Researcher: The target is the type 1 pili tip component from Oceanospirillaceae, possibly a single domain of it.

Target sequence: MKRLQSLLQEWQNHASQTLDDKEYSVKLSRQDAARINALADLYPKLDSEDIIRELLHIALDEVEASFPYIKGSKVVATDEEGDPIYEDSGLTPRYLQLTREHIKRLKNAANCPEQ

Starting minibinder sequence: GSYEEFREKFKEFLRENKEELKKLKSFEEKEEFLREAIKEIAQEVFGDKQPGKMAIFSHVELLKFELNEKTGEGIVELKRKDGKIMRVKF

Here is the predicted structure of the unmutated complex.
């Protein structure tokens, strides 16, 4: 909710980003396509790709935020208050590792395109 | 990379970005700015070798932000993903 309100403010002032070469081709439901087109009409500085990109980014952040921290038995550090920091037995550590591995693969593909 | 190294780098980031933080008009804008910064700093300090420490900073919640415009002194309180609060004066 709060993140989306920030995004709507940014859409009034649109700014560009550096993008990877990787593209996905997706078909959308009629309702979602109509919603995206309506947003493009309301925010004329944006096109449908800008809207999809920004919404997808927020949605992925929400997925990451939804992974619960599950306190494991192993202490991996001590914080500034002297309290133990426990290993997370949930999905977050593996998800972060996989994300980093895919970032490396995407960078390598950009630097070494098909002949 | 250690928890204390992360705190010191975050504190330095806060000091270096006081003007940007002042320009952000809402508490929510500050939270997003700091959340992105914390992800970047955690990656720099903990990298691939310390996923447990990375996990607690993967999604922080801003609880308190104060910046005294006269003295330049500030306070940030963040809720880590494990539910504990990190407090930083800058």
């Amino acid at each position: 909710m709060k993140r989306l309100q920030s995004l709507l403010q940014e859409w009034q002032n649109h700014a560009s980003q550096t993008l990877d070469d990787k593209e996905y081709s997706v078909k959308l439901s009629r309702q979602d396509a109509a919603r995206i087109n309506a947003l493009a009409d309301l925010y004329p500085k944006l096109d449908s790709e800008d809207i999809i990109r920004e919404l997808l980014h927020i949605a992925l952040d929400e997925v990451e935020a939804s992974f619960p921290y599950i306190k494991g038995s192993k202490v991996v550090a001590t914080d500034e208050e002297g309290d133990p920091i426990y290993e997370d037995s949930g999905l977050t550590p593996r998800y972060l590792q996989l994300t980093r591995e895919h970032i490396k693969r995407l960078k390598n593909a950009a630097n070494c395109p098909e002949q | 990379g250690s928890y204390e190294e992360f705190r010191e780098k975050f504190k330095e980031f806060l000091r270096e970005n006081k003007e940007e933080l002042k320009k952000l008009k809402s508490f929510e804008e500050k939270e997003e700015f700091l959340r992105e910064a914390i992800k970047e700093i955690a990656q720099e300090v903990f990298g691939d070798k310390q996923p447990g420490k990375m996990a607690i900073f993967s999604h922080v919640e801003l609880l308190k932000f104060e910046l005294n415009e006269k003295t330049g002194e500030g306070i940030v309180e963040l809720k880590r993903k494990d539910g504990k609060i990190m407090r930083v004066k800058f």

Modeller: Effects on binding are judged by computer, so structures and outcomes alike are predictions rather than measurements.

Researcher: The binder's Ala55, in helix 3, rests against the target's Thr92 and Pro93. What does Ala55 to Asp do?

Modeller: It is predicted to be severely damaging, and the starting design remains the baseline. The variant has no reliable placement on the target. A likely explanation is that a spot suited to a methyl group cannot accommodate a larger, charged group that needs water or polar partners.

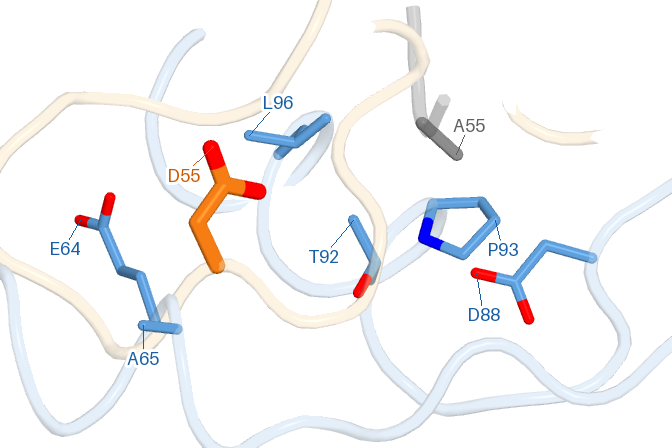
Ala55 to Asp, overlaid on the earlier design's pose near target Thr92 and Pro93, with the old side chain gray, the new one orange and target residues blue. These views use one predicted model apiece and draw its polar contacts as dashes; the text counts only contacts that most of the models share.

Researcher: In helix 1, the binder's Tyr3 lies against target Asp79, Glu80 and Ile85, and hydrogen bonds to Glu80. What about Tyr3 to Leu?

Modeller: The predicted effect is negative. The binding arrangement becomes uncertain, so I can only infer that leucine misses the broad ring surface, the hydrogen bond, or both.

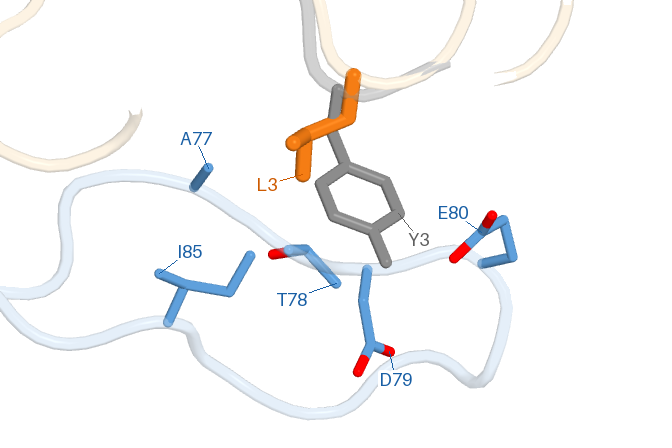
Tyr3 to Leu, beside target Asp79, Glu80 and Ile85.

Researcher: And Tyr3 to Phe, at that same patch around target Glu80?

Modeller: This is also predicted to be damaging, with no dependable pose. Phenylalanine differs from tyrosine only by the hydroxyl, which suggests that the hydrogen bond to Glu80 matters and a ring alone is insufficient.

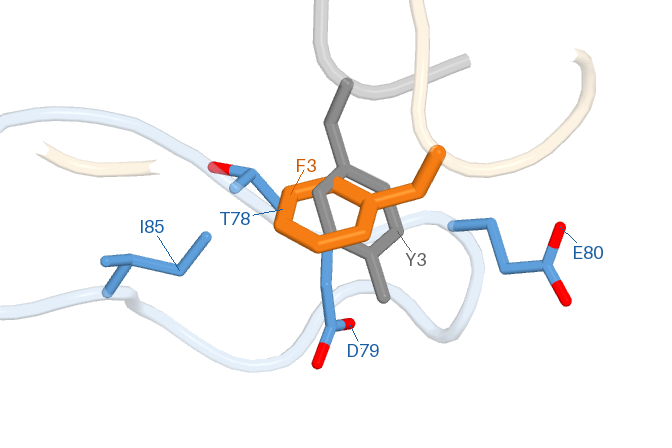
Tyr3 to Phe, with target Thr78, Asp79, Glu80 and Ile85.

Researcher: The binder's Glu29, in helix 2, only grazes target Ser6 and Gln9. How does Glu29 to Gln fare?

Modeller: The predicted effect is neutral, so the baseline stands. The new amide hydrogen bonds to Gln9, but such a bond at the fringe of an interface probably gains little over bonding to water.

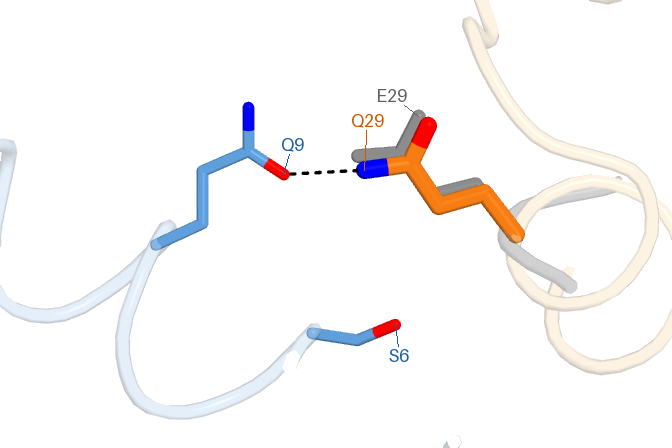
Glu29 to Gln, near target Ser6 and Gln9.

Researcher: Back at the binder's ring that meets target Asp79, Glu80 and Ile85, what happens with Tyr3 to His?

Modeller: Its predicted effect is negative, and the placement is too uncertain to describe contacts. Histidine is aromatic and can donate a hydrogen bond, but it may be too short to reach Glu80 while covering Ile85.

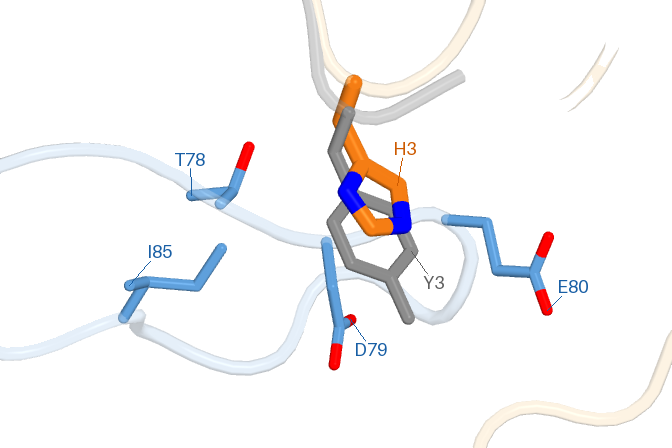
Tyr3 to His, alongside target Asp79, Glu80 and Ile85.

Researcher: What about Glu29 to Lys, reversing the binder's charge where it brushes target Ser6 and Gln9?

Modeller: The replacement is predicted to be tolerated, without gain, and is not kept. Lysine forms a salt bridge with target Glu10, while elsewhere the binder's Asp48 stops packing against target Arg100. These changes may offset each other, or both may be minor.

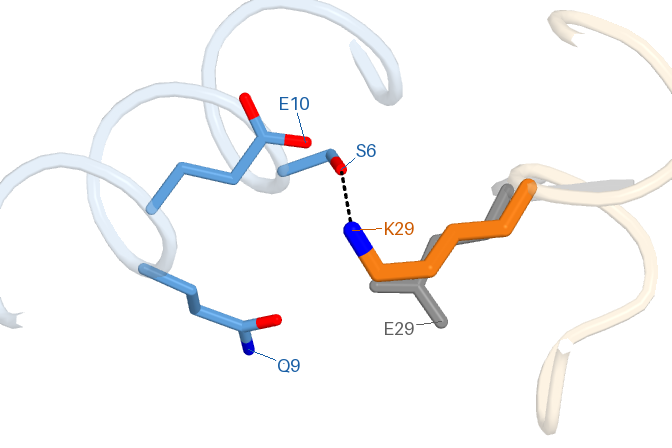
Glu29 to Lys, with target Ser6, Gln9 and Glu10.

Researcher: How does Tyr3 to Ser turn out, where the binder's tyrosine bonds to target Glu80 and covers Asp79 and Ile85?

Modeller: The predicted effect is strongly negative, and no trustworthy pose emerges. Serine's hydroxyl sits close to the backbone, so it presumably supplies neither the reach nor the packing of tyrosine.

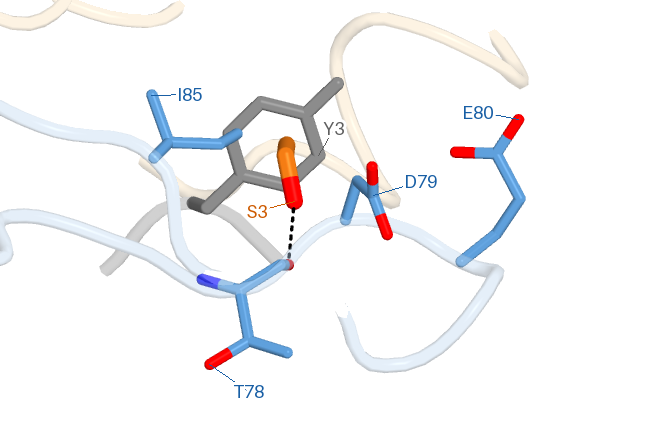
Tyr3 to Ser, near target Asp79, Glu80 and Ile85.

Researcher: In helix 2, the binder's Glu28 leans on target Lys2. What does Glu28 to Leu do?

Modeller: It is predicted to be tolerated, leaving the baseline as it is. Leucine makes no lasting target contact. The binder also loses Glu32's salt bridge to target Arg3 and Gln43's packing against target Arg100, which suggests that these contacts contribute little.

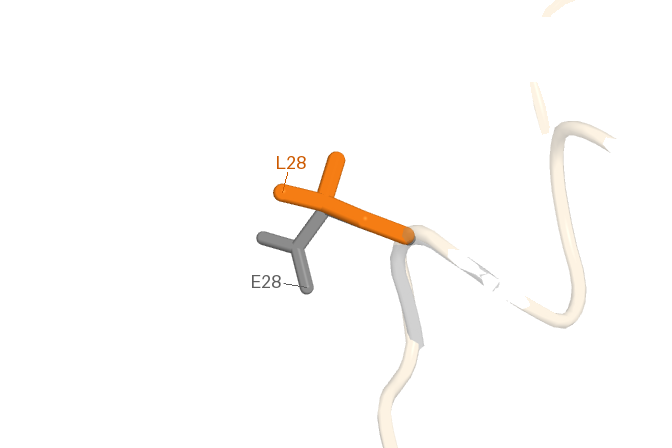
Glu28 to Leu, with the old binder overlaid on the new pose and no target residue close enough to draw.

Researcher: What does Tyr3 to Arg do to the binder, where tyrosine meets the target's acidic Asp79 and Glu80 as well as Ile85?

Modeller: It is predicted to be damaging, with no settled pose. Arginine's charge could complement the acids, but its flexible chain probably cannot reproduce a rigid ring with a hydroxyl at the tip. That combination would explain why tyrosine outperforms every replacement tried here.

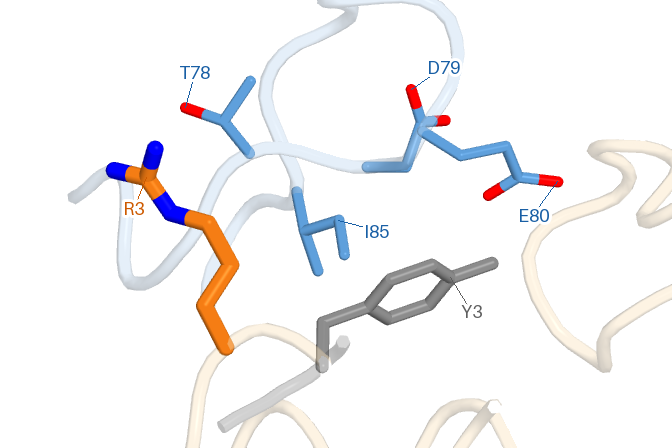
Tyr3 to Arg, overlaid on the earlier design's pose near target Asp79, Glu80 and Ile85.

Researcher: And Glu28 to Ser, where the binder's glutamate rests against target Lys2?

Modeller: The predicted effect is neutral, and glutamate stays. Serine still touches Lys2, so the negative charge probably does little there. Since leucine does about as well without that contact, this position seems undemanding.

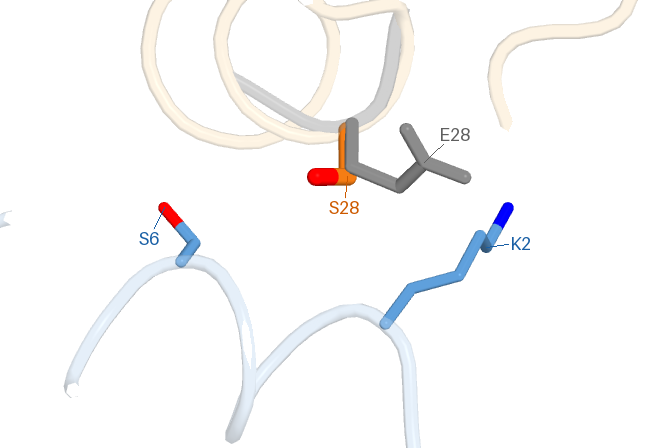
Glu28 to Ser, with target Lys2 and Ser6.

Researcher: The binder's Met54, in helix 3, makes only glancing contact with target Leu96 and Arg100. What about Met54 to Glu?

Modeller: The predicted effect is positive, and this variant becomes the baseline. Glu54 packs against Leu96 and forms a salt bridge with Arg100, so it plausibly serves both neighbours, one with its carbon stem and one with its charged tip.

Other contacts shift too. The binder's Gly52 gains a backbone-to-backbone hydrogen bond with target Asp88, and its Ile56 meets target Tyr69. Its Lys53 leaves target Ala77 and bonds to the backbone of Val76. Meanwhile the binder loses Tyr3's packing against target Glu80 and Lys39's salt bridge to target Asp61. Some of the benefit may come from this resettling of helix 3.

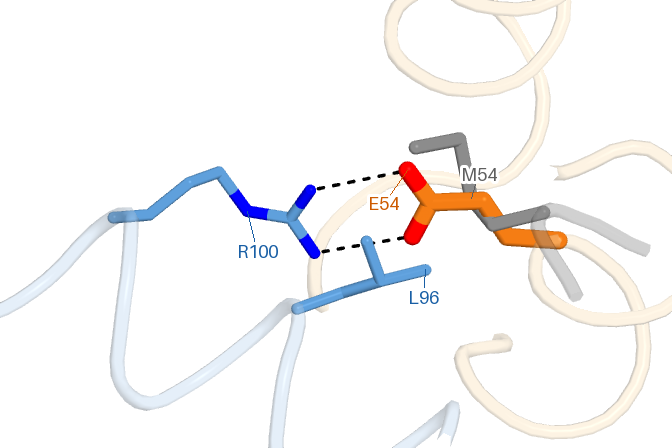
Met54 to Glu, beside target Leu96 and Arg100.

Researcher: In this baseline, the binder's Glu29 has no persistent target contact. How does Glu29 to Leu fare?

Modeller: It is predicted to be tolerated and is not carried forward. Leucine just skims target Ser6 and Glu10, and the binder's Glu32 ends up near the like-charged Glu10. With amide, basic and hydrophobic replacements all neutral, position 29 appears peripheral.

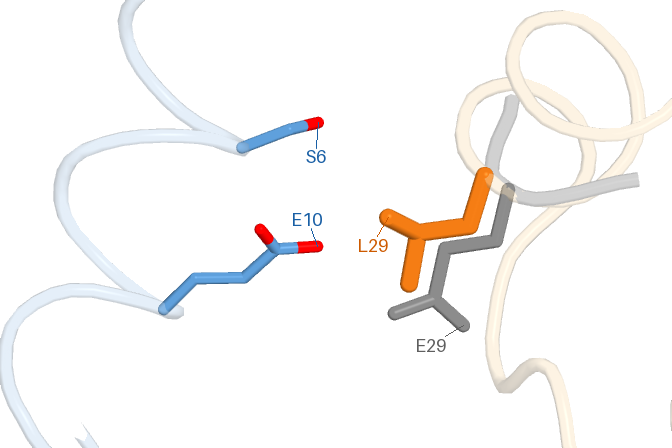
Glu29 to Leu, near target Ser6 and Glu10.

Researcher: The binder's loop residue Asp48 forms a salt bridge with target Arg100. What does Asp48 to Asn do?

Modeller: Essentially no change is predicted, so aspartate stays. Asparagine hydrogen bonds to Arg100 instead. That may suffice, particularly with the binder's Glu54 already offering the arginine a negative charge.

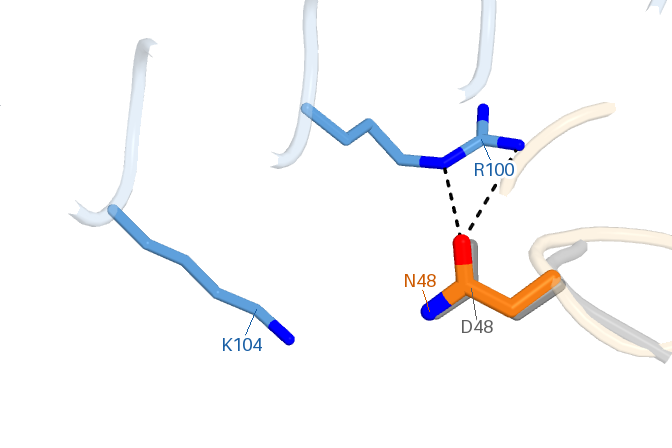
Asp48 to Asn, with target Arg100 and Lys104.

Researcher: In helix 3, the binder's Lys53 touches target Val76 and hydrogen bonds to its backbone. What about Lys53 to Leu?

Modeller: This is predicted to be highly advantageous, and it joins Glu54 in the baseline. Leu53 nestles against Val76, Ala77 and Ile85 on the target's strands. Those side chains form a nonpolar patch, which leucine probably shields from water without the cost of bringing a charge alongside it.

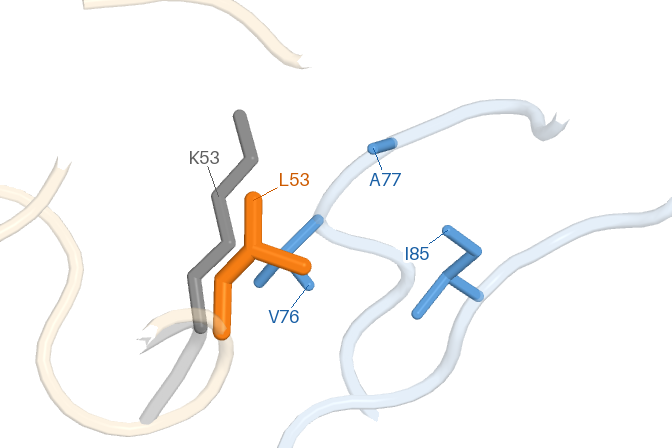
Lys53 to Leu, beside target Val76, Ala77 and Ile85.

Researcher: The binder's Asp82 sits in a loop against target Tyr69. What happens with Asp82 to Tyr?

Modeller: The predicted effect is strongly negative, so Asp82 stays. The new ring still touches Tyr69, but the binder's Leu53 and Arg80 both lose contact with target Ile85, and Arg80 loses its salt bridge to target Asp79. In exchange, the binder's Gln50 bonds to the backbone of target Val76, and its Lys84 pairs with target Glu81 and touches Asp83. The bulky ring may displace the binder from the strands, trading valuable contacts for lesser ones.

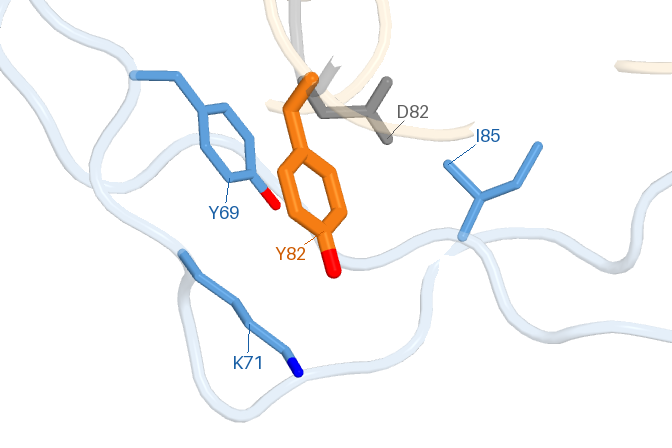
Asp82 to Tyr, with target Tyr69, Lys71 and Ile85.

Researcher: In strand 3, the binder's Arg87 hydrogen bonds through its backbone to target Glu80. How does Arg87 to Ile turn out?

Modeller: The replacement is predicted to be tolerated, and the baseline holds. Isoleucine makes only faint contact with Glu80, suggesting that neither the bond nor the positive charge is essential.

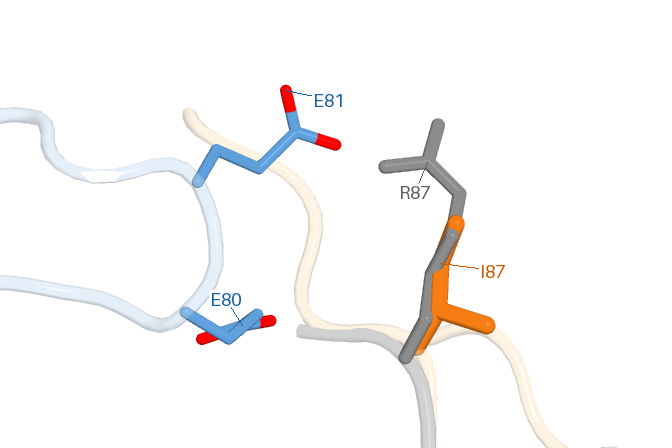
Arg87 to Ile, near target Glu80 and Glu81.

Researcher: The binder's loop residue Lys81 hydrogen bonds to target Thr92 and to the backbone of target Glu64 and Phe67. What about Lys81 to Phe?

Modeller: The predicted effect is neutral, and lysine is retained. Phenylalanine lies against target Pro68 and Tyr69. The binder's Ile56 also gains contact with target Ile85, while its Arg35 approaches the like-charged target Arg3. New packing may roughly repay the lost hydrogen bonds.

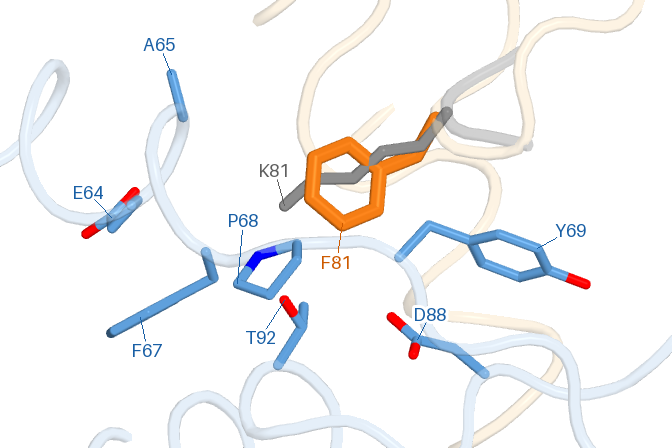
Lys81 to Phe, among target Glu64, Phe67, Pro68, Tyr69 and Thr92.

Researcher: In helix 2, the binder's Lys39 forms a salt bridge with target Glu64. What does Lys39 to Glu do?

Modeller: The reversal is predicted to be tolerated, though it is not adopted. Glutamate finds no stable partner on the target, and the binder's Lys81 loses its bond to target Thr92. Neither lost interaction seems to carry much weight.

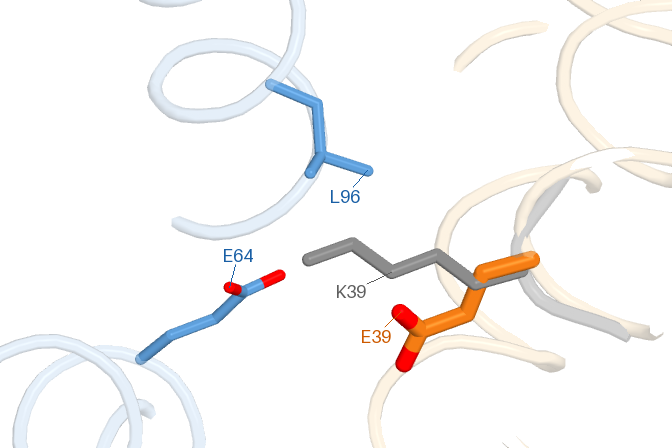
Lys39 to Glu, with target Glu64 and Leu96.

Researcher: Which design is best overall?

Modeller: The one carrying Met54 to Glu and Lys53 to Leu. Relative to the start, the predicted effect is strongly positive, and the interface is modelled with confidence.

Final sequence: GSYEEFREKFKEFLRENKEELKKLKSFEEKEEFLREAIKEIAQEVFGDKQPGLEAIFSHVELLKFELNEKTGEGIVELKRKDGKIMRVKF

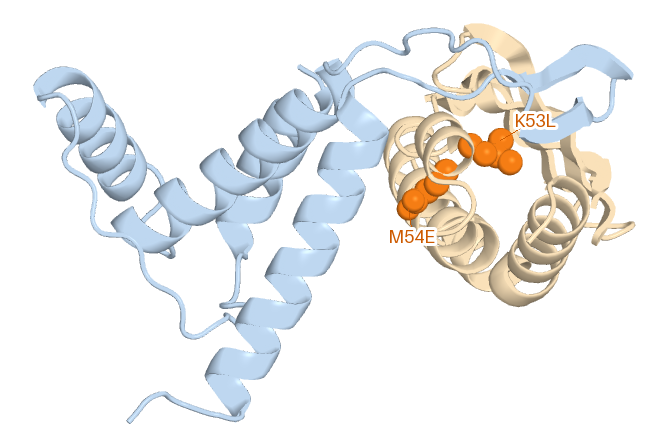
The whole final complex, with the target pale blue, the binder pale orange, and the side chains from Lys53 to Leu and Met54 to Glu as orange spheres.

Researcher: So what does this target want from a binder?

Modeller: The predictions favor an interface built around the binder's helix 3 and Tyr3. Position 53 does best with a hydrophobic side chain, here leucine, against target Val76, Ala77 and Ile85. Position 54 favors glutamate, lying along target Leu96 and pairing with Arg100. At position 55, small alanine suits target Thr92 and Pro93. Position 3 prefers tyrosine, apparently because its ring covers the target's strands while its hydroxyl reaches Glu80.

The predictions argue against aspartate at binder position 55, against replacing Tyr3 even with phenylalanine, and against tyrosine at position 82, which seems to loosen the hold of Leu53 and Arg80 on target Ile85. Binder positions 28, 29, 39, 48, 81 and 87 accept the replacements tried, but offer no gain. Matching the chemistry of the target's nonpolar strand patch and its Leu96 and Arg100 surface is expected to help binding more than adding polar contacts at the rim.